Biochemist: The target is a bacterial DNA polymerase beta domain protein region: MSIEEILKEVLEKLERNNIEYMITGSLASNIHGVPRTTFDADIVISANFENLKKFIDEIKNSFYVDLDMVRDAFERKSIFNLIHYETGFKIDFIVKKQGAHFDMEFERRRAYTFAGRKCFFASPEDTILSKLLWAKIGESEKQFRDALGVAKIQAENLDFEYLQKSAENLGIKDMLEKLIEQLRRANLG

The starting minibinder is: MSEAERAGKRVKKLNRERRRLLRAHYDDPGNRELQRQADEAFTVFARALKAEVRAVKAEERRERRRR

Computed backbone of the complex, before any changes:
Amino acid sequence: MSIEEILKEVLEKLERNNIEYMITGSLASNIHGVPRTTFDADIVISANFENLKKFIDEIKNSFYVDLDMVRDAFERKSIFNLIHYETGFKIDFIVKKQGAHFDMEFERRRAYTFAGRKCFFASPEDTILSKLLWAKIGESEKQFRDALGVAKIQAENLDFEYLQKSAENLGIKDMLEKLIEQLRRANLG
Amino acid sequence: MSEAERAGKRVKKLNRERRRLLRAHYDDPGNRELQRQADEAFTVFARALKAEVRAVKAEERRERRRR
């Protein structure tokens, strides 16, 4: 069973249970930028707890899930994961936080064909911002390269005003400046 | 105690440590040692989970043959 088949089932069940979602992380940078092999999926969700419990009931035969972690993640707006029994594939679910940035990010979701269906992904701009944030926090060259890949592919289609404003609000203006500098160098060479 | 029961107990024990470390890492994401520990705990847990699945399936096959 492929990663796309696993995700298709999960995304269909999220939608069936009225759970809004946004695919983020490496899958988002793959769709918007330079693809690379990824072993995980990252999905931001917005749900009430009743609908989340129904979703968990539908997938628990195929995925390991710790119900205490699900409850804790919902209450704290944090993370839980599903682990596909047959393949070991991990899906990280992030419960959407309250706040203007997180609301705007979620509203800016883009629809793309993925796994033979319409799926919702973080915007190119928000993919860049997320990758730069994690690159700064974890000192990760890989996360930075993902962001640069998105910027190279999307180029003039990016909303740079939004990027600048959001980077300042997130405290990653330095990371965005570094990315723009490397993008400029790549265009000159 | 059967191999499936032994594997299940191991999975439960490893899940408690995995859960603790995931929470700690999420709350302190710049702590690279916590990240390493959480990643290692997940790897160990995932192996134990796979071993439990195998043990359960083997036990089910033995029970079907007895019928």

Structural biologist: Every structure and binding effect here is predicted from computer-generated interfaces, not measured.

Biochemist: Would L49→V in the binder be a gain or a loss for binding?

Structural biologist: A large predicted loss. L49, on helix 2, nestles against target Y64, I83 and Y85. With valine, no reliable complex emerges, perhaps because it is too short to span that hydrophobic patch.

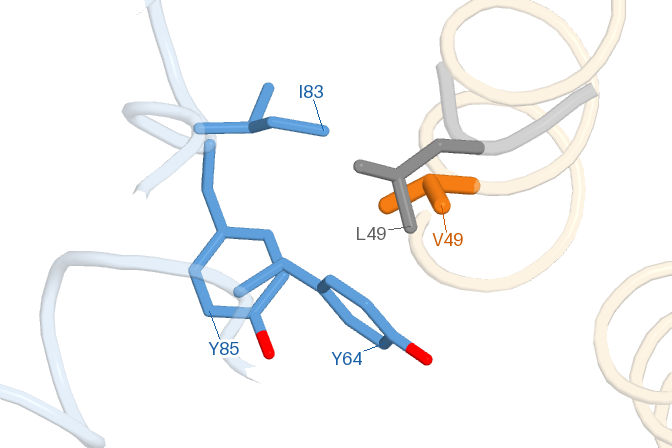
L49→V near target Y64, I83 and Y85, with the old side chain gray, the new one orange and target residues blue. Only one of the repeated predictions is pictured each time, with dashes for its possible hydrogen bonds; the description keeps to bonds found in a majority of the models.

Biochemist: I'm worried N15→D, on helix 1, might wreck binding. Should I be?

Structural biologist: Yes, binding is predicted to worsen sharply. N15 hydrogen-bonds to target Y64 and D66. Aspartate keeps the Y64 bond but puts negative charge beside D66, probably causing repulsion. Binder R19 also loses its salt bridge to target D68.

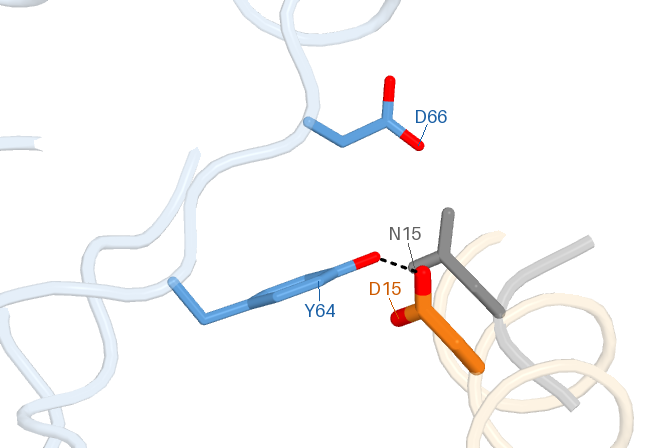
N15→D with target Y64 and D66.

Biochemist: Does P29→T help or hurt?

Structural biologist: It hurts badly in the prediction. P29, in the loop between the binder's helices, rests against target W134 and I137. Threonine leaves the docking uncertain; proline may supply both a nonpolar surface and a stiff turn.

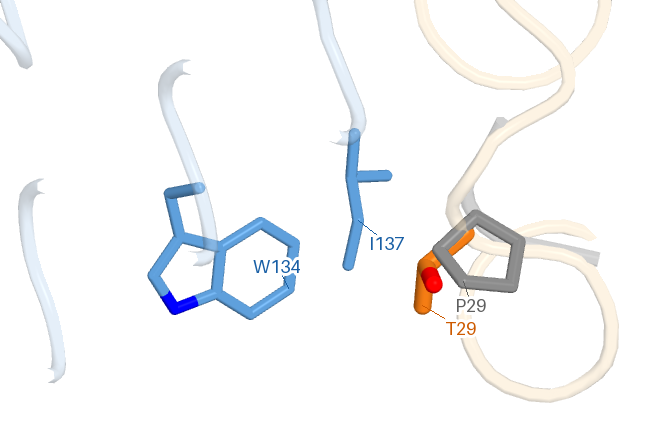
P29→T with target W134 and I137.

Biochemist: Is R19→D a gain or a loss?

Structural biologist: A heavy predicted loss. R19, on helix 1, forms salt bridges with target D66 and D68 and lies against M69. The variant has no dependable placement, plausibly because another acid is unwelcome there.

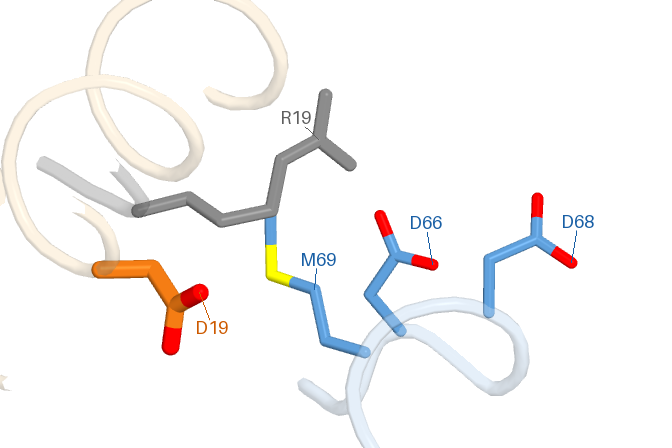
R19→D with target D66, D68 and M69.

Biochemist: Should I worry about Y26→F?

Structural biologist: No, it should enhance predicted binding. Y26, on helix 1, sits against target S78 and I79 and hydrogen-bonds to K97. Phenylalanine gives up that bond, keeps the other contacts and reaches target I94, suggesting that a nonpolar ring fits better. This becomes the incumbent, the design to beat.

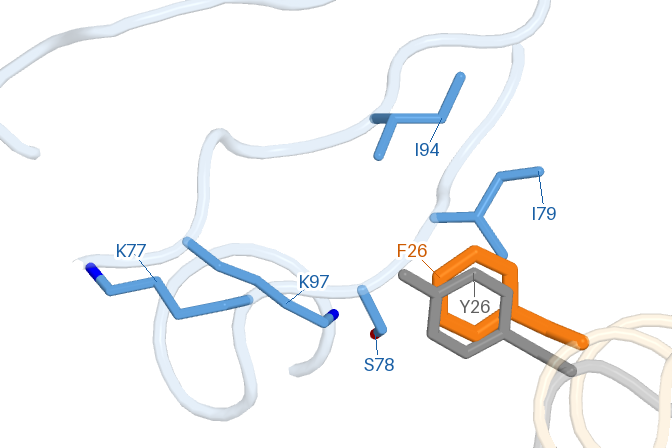
Y26→F with target K77, S78, I79, I94 and K97.

Biochemist: Do L22→P and F45→I together help or hurt?

Structural biologist: They are predicted to hurt greatly, leaving no credible complex. L22 touches target M69 and I79, while F45 covers target Y64 and I83. Proline could disrupt helix 1, and isoleucine removes an aromatic face from helix 2, but their effects can't be separated.

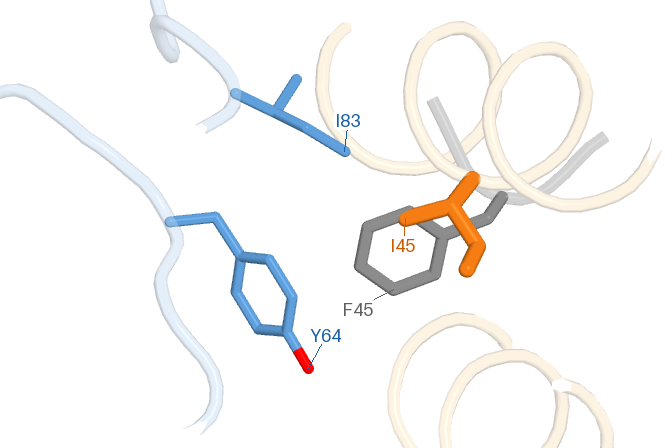
F45→I with target Y64 and I83.

Biochemist: Would L22→Q with D27→H be a gain or a loss?

Structural biologist: A predicted loss. Glutamine only grazes target M69, I79 and N81, and histidine trades D27's salt bridge with target R76 for a faint contact. Binder F26 also leaves target I94. Either mutation could be responsible.

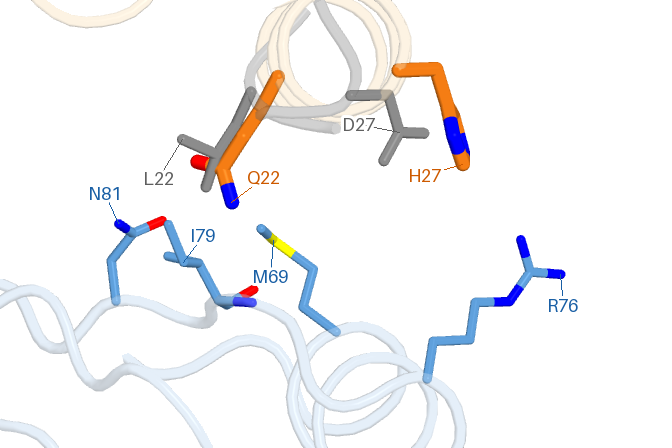
L22→Q and D27→H with target M69, R76, I79 and N81.

Biochemist: Might F45→L with K50→R damage binding?

Structural biologist: Yes, severely, by the prediction. Leucine retains target I83 but loses Y64. K50 had no stable partner, and arginine merely brushes target Y85, E86 and T87. Binder V11 gains target Y64, but F26 loses target I79 and I94. The missing ring may matter, though it isn't tested alone.

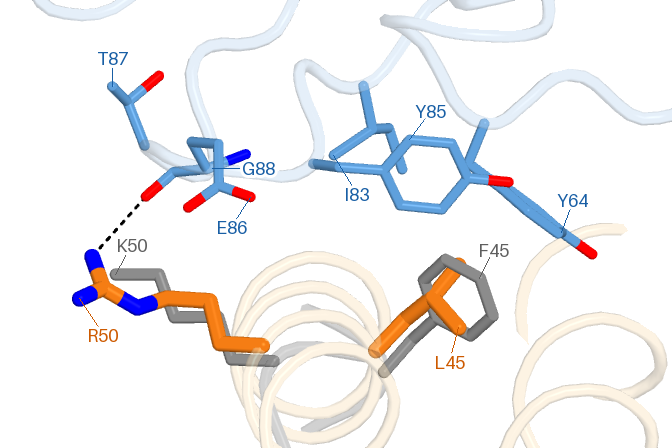
F45→L and K50→R with target Y64, I83, Y85, E86, T87 and G88.

Biochemist: Does L22→Y help or hurt?

Structural biologist: It is expected to hurt. Tyrosine keeps target M69 and hydrogen-bonds to K90, but gives up I79, while binder F26 loses target I94. The new bond apparently doesn't repay the lost hydrophobic contacts.

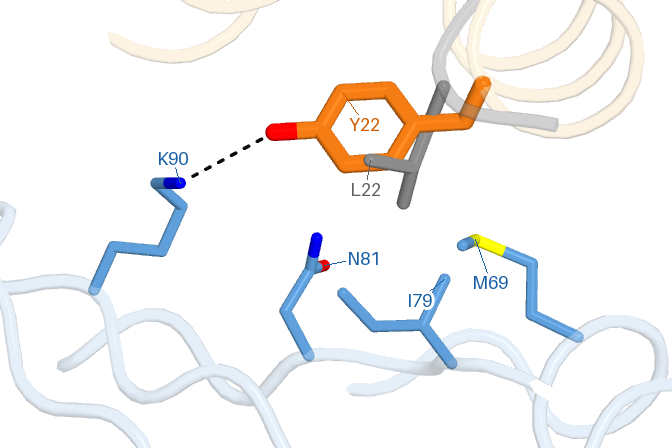
L22→Y with target M69, I79, N81 and K90.

Biochemist: Is R18→F with L49→F a gain or a loss?

Structural biologist: A major predicted loss, with no trustworthy binding arrangement. The pair removes R18's hydrogen bond from helix 1 to target N81 and adds bulk where L49 meets target Y64, I83 and Y85. This variant can't apportion the blame.

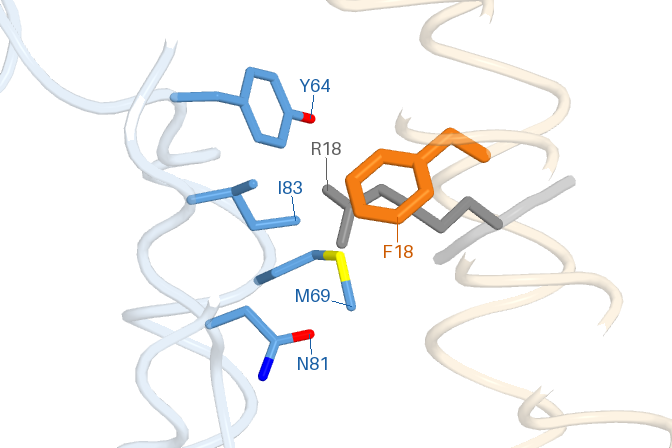
R18→F with target Y64, M69, N81 and I83.

Biochemist: I'm worried about L49→E with V53→F. Should I be?

Structural biologist: Yes, predicted binding is far worse, and the binder docks differently. Both old residues touched target Y85. Now glutamate hydrogen-bonds to target N81, and phenylalanine lies against target D68, M69 and D72. A charge may be intolerable in the original hydrophobic patch, though the added ring could contribute.

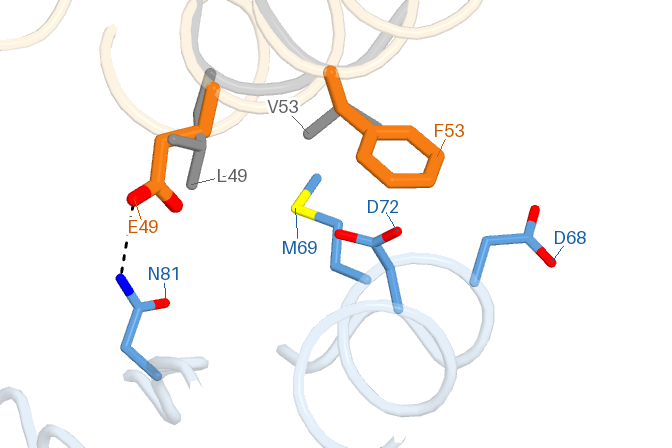
L49→E and V53→F with target D68, M69, D72 and N81, the old binder overlaid on the new pose.

Biochemist: Does R19→W help or hurt?

Structural biologist: It helps in the prediction. The salt bridges to target D66 and D68 go, but tryptophan spreads across target D68, M69 and D72. Binder V11 gains target Y64, and R18 gains target M69. Broad surface contact seems worth more here than positive charge. This is the new incumbent.

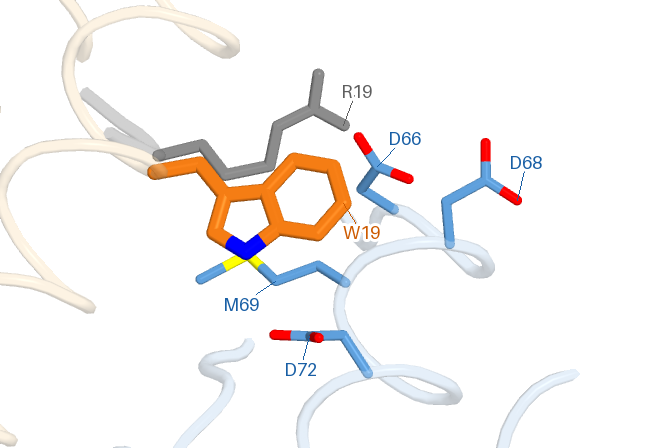
R19→W with target D66, D68, M69 and D72.

Biochemist: Would R18→F by itself be a gain or a loss?

Structural biologist: A predicted loss. Phenylalanine touches target N81 but cannot hydrogen-bond to it, and loses target M69. Arginine's long chain and polar tip probably serve both neighbors better.

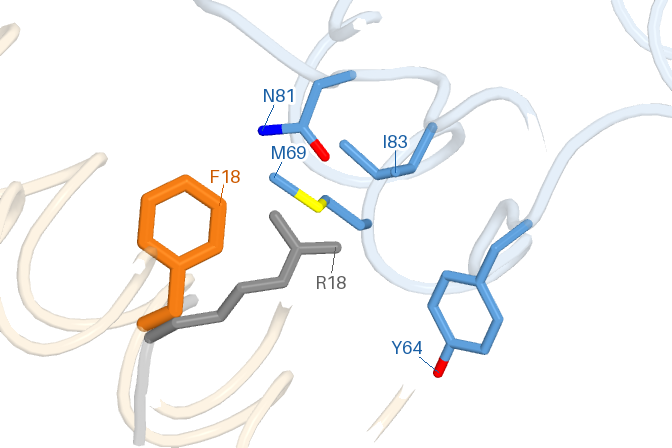
R18→F with target Y64, M69, N81 and I83.

Biochemist: Could N15→H with R16→Y wreck binding?

Structural biologist: No, binding is predicted to improve. Histidine loses the hydrogen bond to target Y64 but keeps the one to D66 and rests against both. Binder R18 lets go of target M69. Position 16 has no lasting target contact before or after, so histidine is the likelier contributor, but that is unproven. Both mutations join the incumbent.

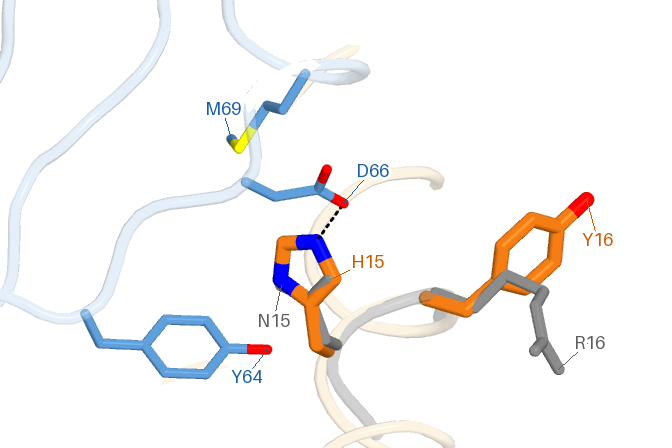
N15→H and R16→Y with target Y64, D66 and M69.

Biochemist: Does K57→R help or hurt?

Structural biologist: Neither; predicted binding is about the same. K57, on helix 2, has no regular partner, while arginine forms a salt bridge with target E86. An exposed ion pair may add little in water. The incumbent keeps lysine.

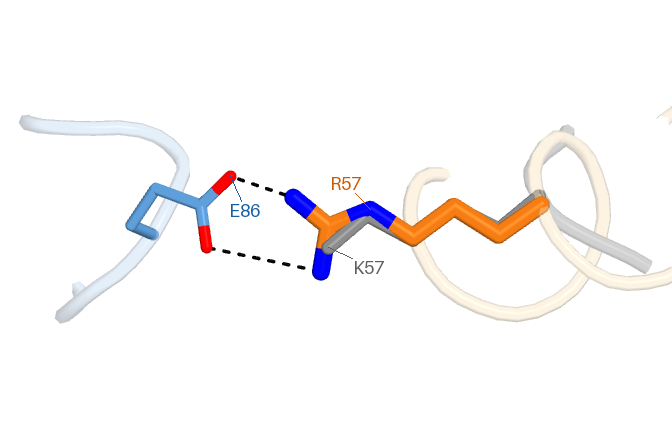
K57→R with target E86.

Biochemist: Is L49→F alone a gain or a loss?

Structural biologist: A large predicted loss. The ring retains target Y64 and Y85 but loses I83, and binder V53 comes off target Y85. A salt bridge from binder R32 to target E139 doesn't compensate. Since valine also fares badly, leucine's size and shape seem to matter.

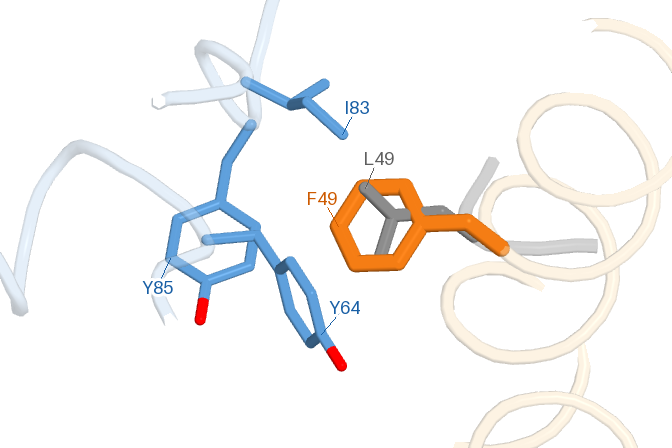
L49→F with target Y64, I83 and Y85.

Biochemist: Should I worry about L22→Q combined with L49→F?

Structural biologist: Yes, predicted binding falls steeply. Glutamine keeps target I79 and hydrogen-bonds to N81 and D92, while phenylalanine retains leucine's partners. Helix 1 gains contacts with target M69 and the I79 backbone, but binder H15 loses target D66 and W19 loses target D68. These exchanges don't clearly explain the drop, though L49→F is already costly alone.

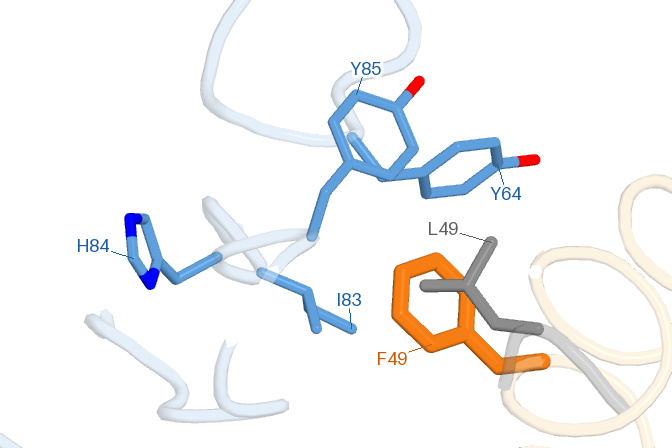
L49→F with target Y64, I83, H84 and Y85.

Biochemist: Does F42→W help or hurt?

Structural biologist: It is predicted to hurt greatly. F42, on helix 2, fits against target I83 and K90. Tryptophan yields no convincing complex, possibly because it is too bulky.

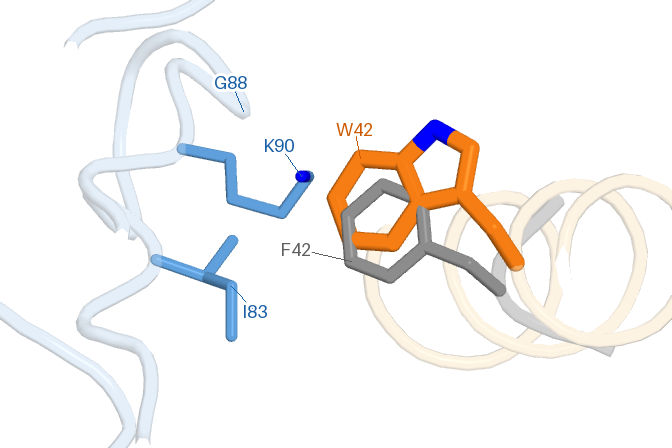
F42→W with target I83, G88 and K90.

Biochemist: Which design comes out best?

Structural biologist: The one carrying N15→H, R16→Y, R19→W and Y26→F, with a confidently modelled interface and far better predicted binding than the start: MSEAERAGKRVKKLHYERWRLLRAHFDDPGNRELQRQADEAFTVFARALKAEVRAVKAEERRERRRR

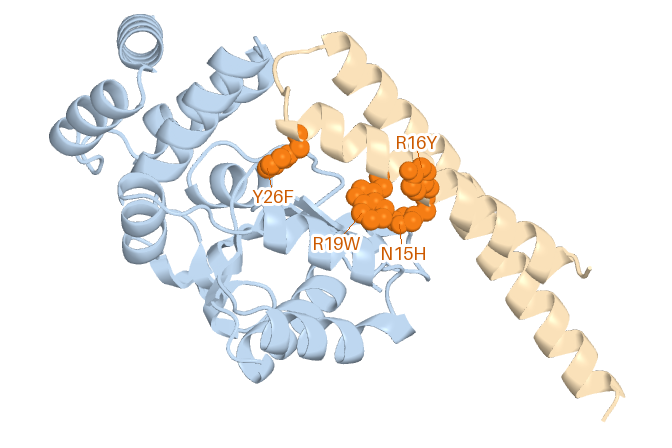
The final complex, with the target pale blue, the binder pale orange and side chains that differ from the start as orange spheres.

Biochemist: What does this target want from a binder?

Structural biologist: The predictions favor closely fitted hydrophobic side chains from helix 2 over target Y64, I83 and Y85. Binder L49 and F42 have the clearest support, alongside F45 and V53. In the loop, they favor P29 against target W134.

On helix 1, they favor tryptophan at 19 across target D68, M69 and D72, with leucine at 22 and phenylalanine at 26 against target I79. Polar contacts complete the interface: binder H15 with target D66, R18 with target N81, R23 with target D72, and D27 with target R76. Of those, only R18 is supported by a mutation that removes it alone.

They disfavor acids at binder positions 15 and 19, shrinking or enlarging L49, enlarging F42, and replacing P29 with threonine. An extra hydrogen bond or salt bridge is no assurance of better predicted binding, especially when it costs hydrophobic fit.